The target was small ribosomal subunit protein bS6: MAKYETMLITSAALDEEATAALVGKFKTLIENNGTIDSIDEWGKRRLAYPINDEEEGVYTVINFTSEPSFPAELDRVYKITEGVMRSLIVAHEE

The starting nanobody, numbered sequentially along its chain, was: QVQLQESGGGLVQAGGSLRLSCAASGFIRNIIDMGWYRQAPGKEREFVAAIYRRGTTDYADSVKGRFTISRDNAKNTVYLQMNSLKPEDTAVYYCAAEVFRRSKLSDYWGQGTQVTVSS

Co-folded model of the target and the binder:
Amino acid sequence: MAKYETMLITSAALDEEATAALVGKFKTLIENNGTIDSIDEWGKRRLAYPINDEEEGVYTVINFTSEPSFPAELDRVYKITEGVMRSLIVAHEE
Amino acid sequence: QVQLQESGGGLVQAGGSLRLSCAASGFIRNIIDMGWYRQAPGKEREFVAAIYRRGTTDYADSVKGRFTISRDNAKNTVYLQMNSLKPEDTAVYYCAAEVFRRSKLSDYWGQGTQVTVSS
């Protein structure tokens, strides 16, 4: 088991219900493969650089513990999920 | 931390070209995106171009078709090819990186490189 942190940026065009469902999907995926250590909802923030003319995104940061094989699967699911504008998964440093 | 080192600025005639480089070191695996901003005297710093870790690029309208951003992953270096330069492109050009580490989002900036386009 190792510790990871992930940042998920979802489209601000999604309403609150759609955003919660999308984030909830990833929370469940992580919980099925490890333990969520914390969730920090940064909310809507202005993007430093526009993406497809969108100037805002909804940011969620999750710290989790899992086997080292799971982050690759999480990254794969991020990349194929509509509404995910940006994502990053990194090993947690001390 | 991330360190950014710009190079390639200088004096050039209108219509000319320059290539800027930005070499990154430190926690480079934590970089989400890198880009270029510029600041002319008395003006606010403005976005020029960005490249994201997945390879997508974006440009300010004022430079589209003239500037190209690219990346050499082996050298951890981002380039800005500036063609058809105009006097209004005169500015200090800053490399910037957006970094996600320890559950924080941070911006890192180089010291800047002067580009001067004479008529």

Every structure and binding effect here was predicted by a model, and none should be taken as an experimental result.

Trial 1 paired D33E in the binder's CDR1 with R102S in CDR3, and it ranked worse than the starting design. The model could not place either molecule confidently on the target, so we had no contacts to explain why.

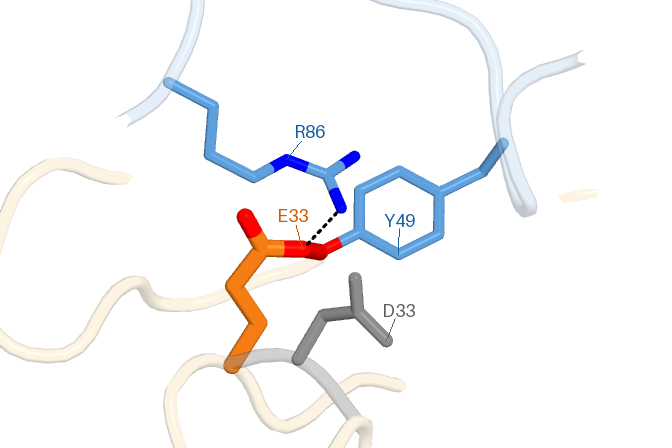
D33E near target Tyr49 and Arg86, with the old side chain gray, the new one orange and target residues blue. Each close-up shows one of several predicted models, with close polar atoms joined by dashes; the text goes by what most predictions agree on, which may be fewer bonds.

Trial 2, G35M in CDR1 with L105K in CDR3, came out behind in the prediction. It added bulk and positive charge, but without a reliable complex we could blame neither.

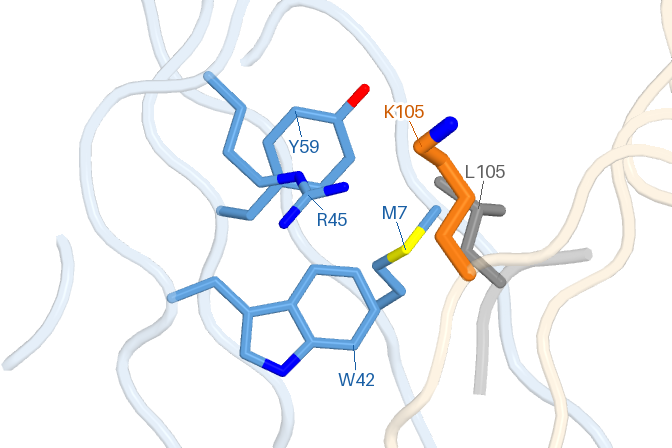
L105K near target Met7, Trp42, Arg45 and Tyr59.

Trial 3 made D33S alone and was less likely to bind, by the model. Serine removed a negative charge, and the binding geometry remained uncertain.

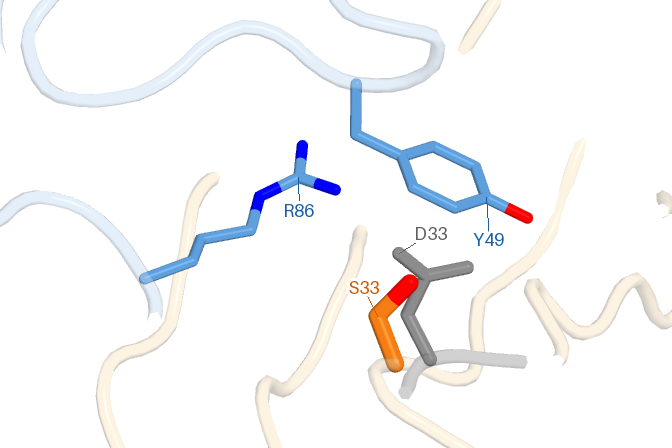
D33S near target Tyr49 and Arg86.

In trial 4, F100L in CDR3 ranked worse. An aromatic ring gave way to a smaller aliphatic group, again with no trustworthy contacts to interpret. The starting design remained the parent sequence, meaning the best so far and the one we mutated.

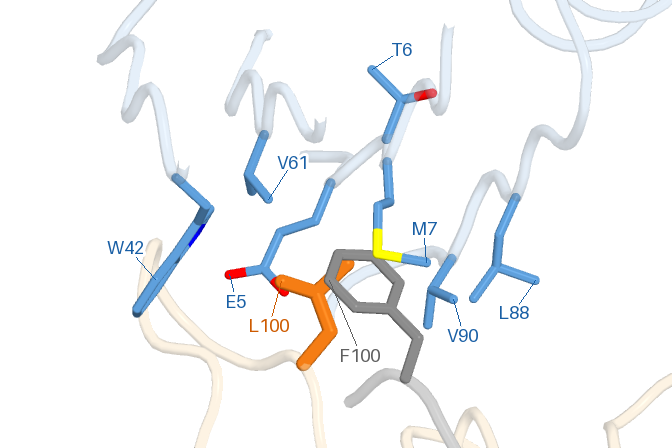
F100L near target Met7, Val61, Leu88 and Val90.

Trial 5, Y52D in CDR2, ranked far better. Now we had a confidently modelled complex, in which binder Asp52 lay against target Arg86 and formed a salt bridge with it. A small acid plausibly suited that positive side chain, although removing the bulky tyrosine may also have let the binder settle. This became the parent sequence.

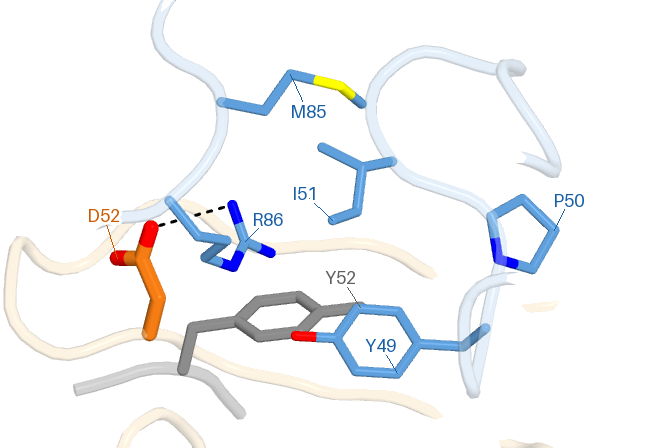
Y52D near target Tyr49, Met85 and Arg86.

Trial 6, K104L in CDR3, was predicted to bind more weakly. Lysine and leucine both only grazed target Trp42. Elsewhere, binder Asp33 gained a salt bridge to target Arg86, while binder Arg54 lost both its bridge to target Asp75 and its like-charge approach to target Lys79. These mixed changes offered no clear explanation.

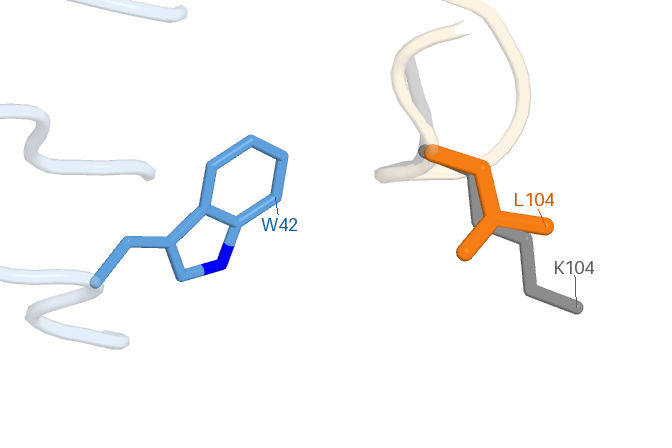
K104L beside target Trp42.

Trial 7 combined R29H and D33K in CDR1 and came out far behind in the prediction. Position 29 stayed peripheral. Binder Lys33 still rested on target Tyr49 but lacked the aspartate's hydrogen bond to it. Binder Ile32, Ala50 and Arg54 also lost their respective interactions with target Met7, Tyr49 and Asp75. Reversing a charge near target Arg86 was a plausible cause, though it was not tested alone.

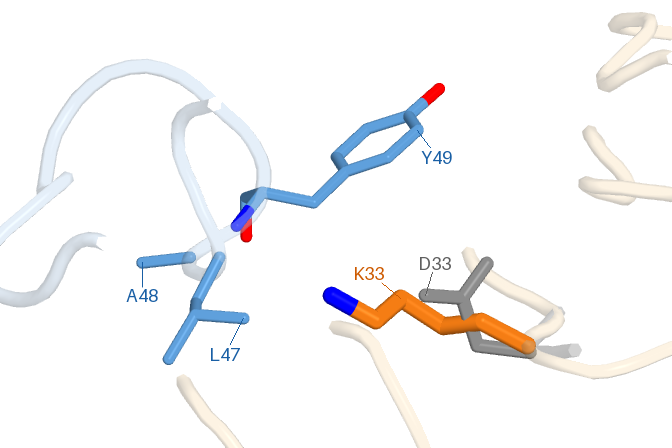
D33K near target Leu47, Ala48 and Tyr49, with the old binder laid onto the new pose.

In trial 8, R54Q in CDR2 with F100T in CDR3 ranked far worse. In the parent sequence, Arg54 had bridged to target Asp75 and leaned on Lys79, while binder Phe100 nestled among target Glu5, Thr6, Met7, Val61, Leu88 and Val90. The variant could not be placed reliably. Threonine was probably too small and polar for that largely hydrophobic strand surface, but losing the arginine could also have mattered.

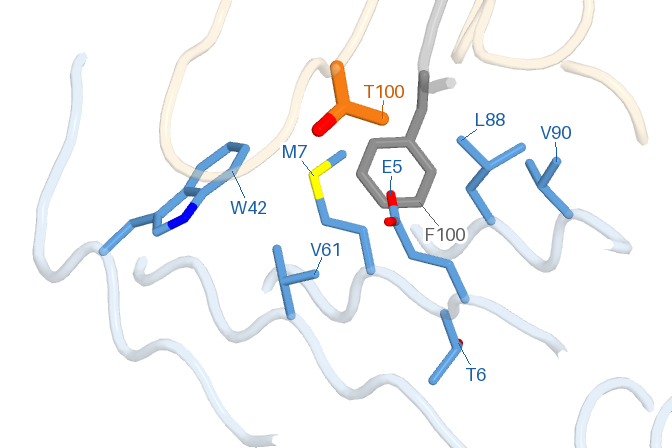
F100T near target Met7, Val61, Leu88 and Val90.

Trial 9, D58W in CDR2 with S103V in CDR3, was far less likely to bind, by the model. Binder Asp58 had touched target Tyr49 and paired with Arg86, and binder Ser103 had hydrogen-bonded to target Glu5 and Asn63. Both replacements removed the polar groups involved, which may explain why no dependable complex emerged.

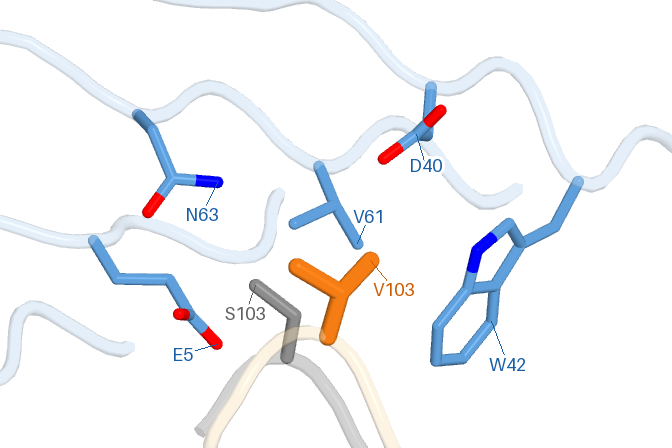
S103V near target Glu5, Trp42, Val61 and Asn63.

Trial 10 brought R102K and S103P into CDR3, and the pair was predicted to destabilize the complex greatly. Both original residues had made backbone hydrogen bonds to target Glu5, and binder Arg102 had a salt bridge to target Glu93. The model lost confidence in the binding mode. Proline restricts the backbone and has no amide hydrogen, making it a suspect, though its effect was not isolated.

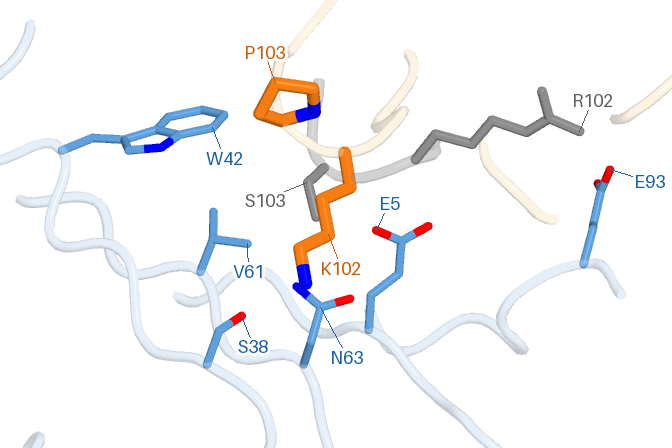
R102K and S103P near target Glu5, Asn63 and Glu93, with the variant laid onto the earlier design's pose.

Trial 11, S103G, ranked about the same, so the parent sequence stayed. Glycine kept the backbone hydrogen bond to target Glu5 while giving up serine's side-chain bonds. That suggested the hydroxyl was dispensable, although other shifts, including a salt bridge from binder Asp33 to target Arg86, may have compensated.

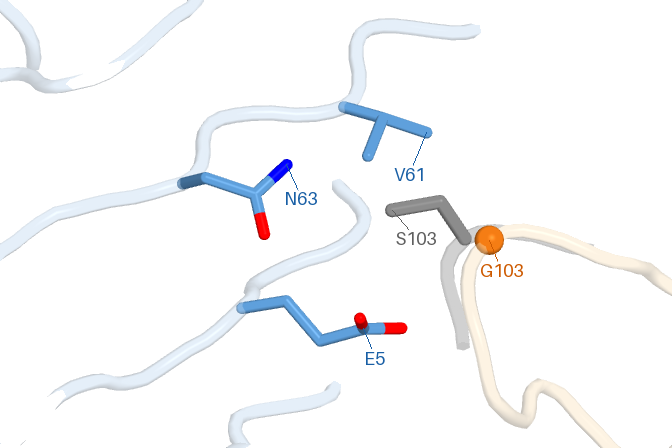
S103G near target Glu5, Val61 and Asn63.

Trial 12, D58Y in CDR2 with R101K in CDR3, came out roughly level in the prediction and was not kept. Binder Lys101 preserved the salt bridge to target Glu93, and binder Tyr58 lay against target Tyr49 and Ile51. Target Arg86 lost its bridges to binder positions 52 and 58 but gained others to Asp33 and Glu98. Its acidic partners seemed able to stand in for one another.

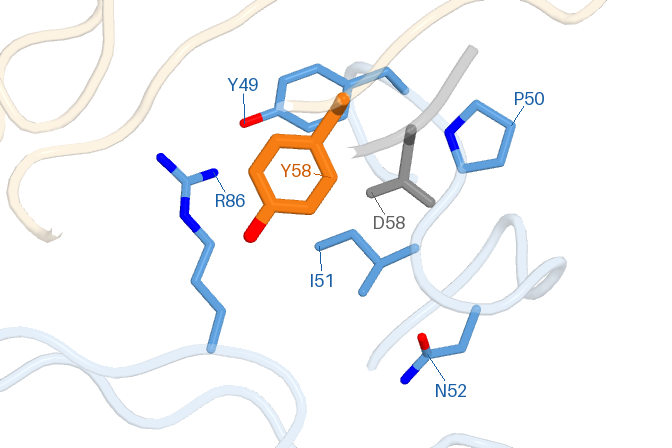
D58Y near target Tyr49, Ile51 and Arg86.

With R29D and M34I in CDR1, trial 13 was predicted to bind more tightly, and both mutations joined the parent sequence. Position 29 still only brushed target Leu88 and Val90, and position 34 had no consistent contact before or after. Binder Arg54 no longer held its charge close to target Lys79, perhaps easing repulsion, but the mutated residues' own contacts did not explain the gain.

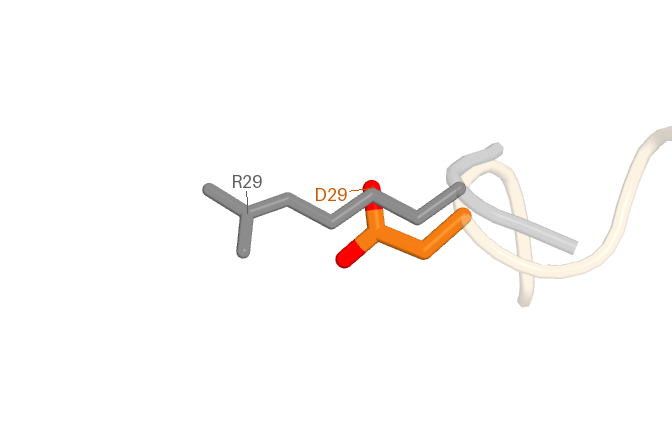
R29D, with no target residue close enough to draw.

Trial 14, N30M in CDR1, ranked far worse. The asparagine had skimmed target Leu88 and Val90, whereas methionine pressed against Val90 and Glu93. Meanwhile, binder Arg101 lost its packing against target Glu93, so the longer side chain may have competed with it for space.

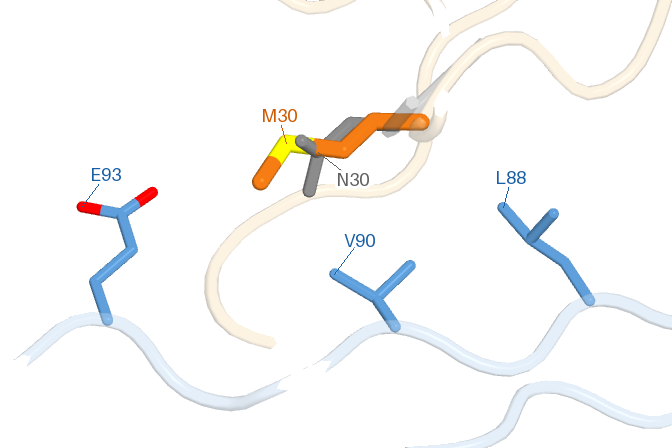
N30M near target Leu88, Val90 and Glu93.

Trial 15 tried N30I at the same position and came out far behind in the prediction. Isoleucine settled against target Val90, binder Asp33 gained a bridge to target Arg86, and binder Asp58 hydrogen-bonded to the backbone of target Asn52. Those gains did not explain the result. Since both hydrophobic replacements fared badly, the small, polar asparagine may have supported the loop's shape.

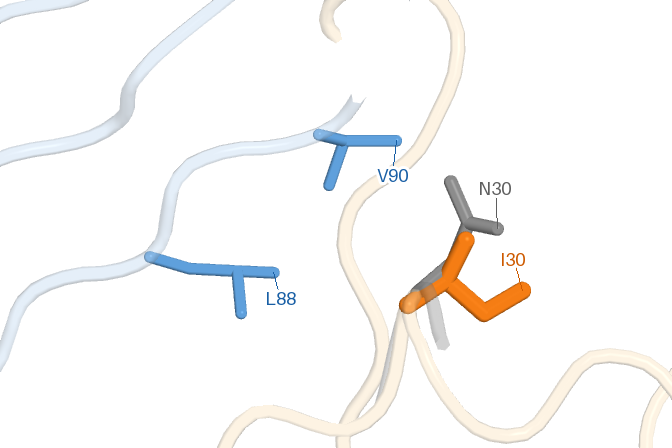
N30I near target Leu88 and Val90.

In trial 16, I31P in CDR1 with R54S in CDR2 was predicted to bind much more weakly. Binder Ile31 had lightly touched target Leu88, while binder Arg54 had bridged to target Asp75, rested on Lys79 and hydrogen-bonded to Ser87. Neither replacement kept a lasting contact, and binder Asp52 and Asp58 lost their bridges to target Arg86. Serine's short reach, proline's rigidity or both could have been responsible.

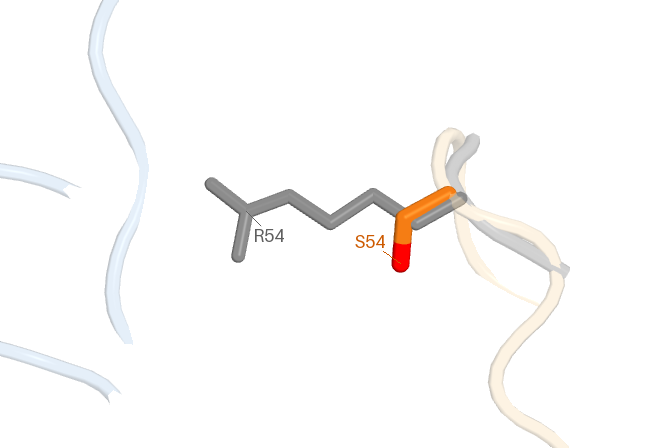
R54S, with the old binder laid onto the new pose and no target residue close enough to draw.

Trial 17, I32L in CDR1 with R53K in CDR2, came out ahead in the prediction and became the parent sequence. Binder Leu32 packed against target Arg86 and Leu88, where isoleucine had met Met7 and Leu88. Binder Lys53 kept arginine's contact with target Leu88, and binder Asp33 lost its hydrogen bond to target Tyr49. These conservative mutations may have improved the fit, but neither could be credited alone.

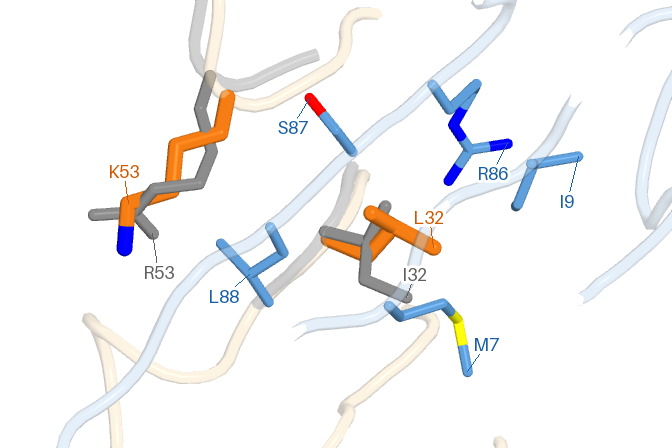
I32L and R53K near target Met7, Arg86 and Leu88.

Trial 18 put R101P and L105E into CDR3 and was far less likely to bind, by the model. Binder Arg101 had formed a salt bridge with target Glu93, and binder Leu105 had sat against target Met7 and Trp42. No convincing arrangement survived. Losing the charge pair, constraining the loop and putting an acid against a hydrophobic patch were all possible causes.

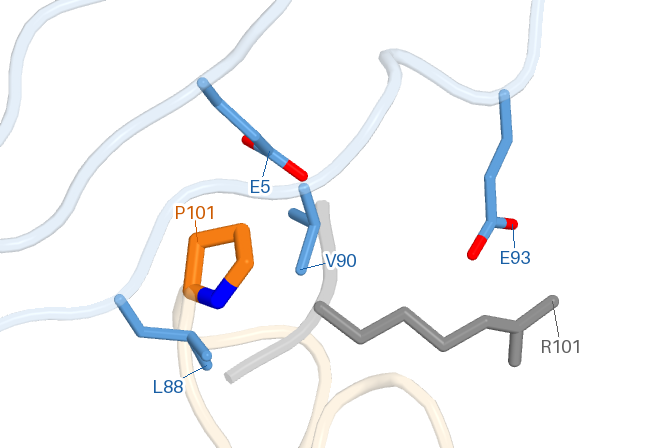
R101P near target Glu5, Leu88, Val90 and Glu93, with the variant laid onto the earlier design's pose.

Trial 19, A50M in CDR2, ranked far worse. Methionine contacted target Tyr49 as alanine had, but binder Asp58 lost its packing against that tyrosine. The larger side chain probably crowded an already snug site.

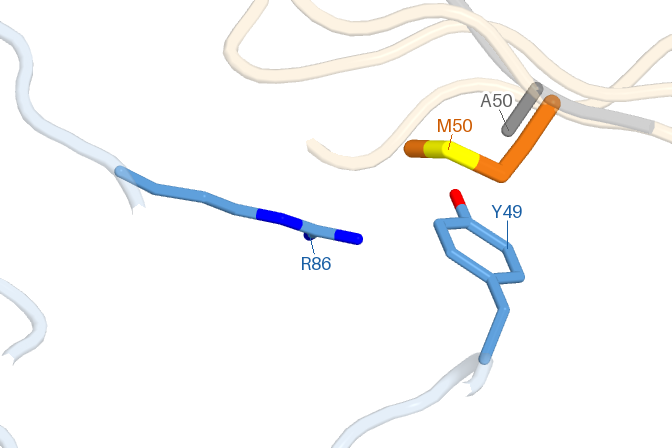
A50M near target Tyr49 and Arg86.

The best design overall therefore came from trial 17. It carried R29D, I32L, M34I, Y52D and R53K, had a confidently predicted interface and ranked far better than the start. Its sequence was: QVQLQESGGGLVQAGGSLRLSCAASGFIDNILDIGWYRQAPGKEREFVAAIDKRGTTDYADSVKGRFTISRDNAKNTVYLQMNSLKPEDTAVYYCAAEVFRRSKLSDYWGQGTQVTVSS

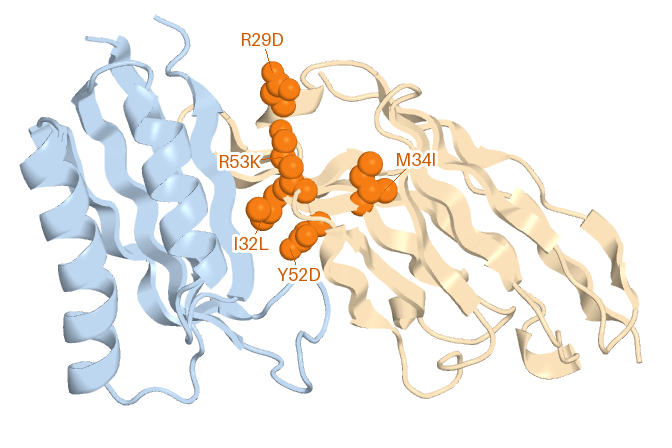
The final complex, with the target pale blue, the binder pale orange and side chains that differ from the start as orange spheres.

So what did this target want from a binder? The predictions favored hydrophobic cover for its strands, with binder Phe100 over target Met7, Val61, Leu88 and Val90, binder Leu105 against target Met7 and Trp42, and binder Leu32 and Lys53 against target Leu88. The target loop around Tyr49 was held by binder Phe47, Asp58 and a small Ala50, while framework Tyr37 hydrogen-bonded to the backbone of target Ala48.

They also favored complementary charges. Target Arg86 drew acidic partners, finally binder Asp33 and Glu98. Y52D brought the large gain, although Asp52 was not among the final contacts. Target Glu93 paired with basic residues at binder positions 101 and 102, and the binder backbone at 102 and 103 bonded to target Glu5, with serine or glycine tolerated at 103.

On the binder, the predictions argued against hydrophobic replacements for Asn30 or Lys104 and against bulk at position 50. With less certainty, because the mutations came in pairs, they disfavored lysine at 33, an acid at 105, shortening Arg54 or Phe100, and proline at 31, 101 or 103.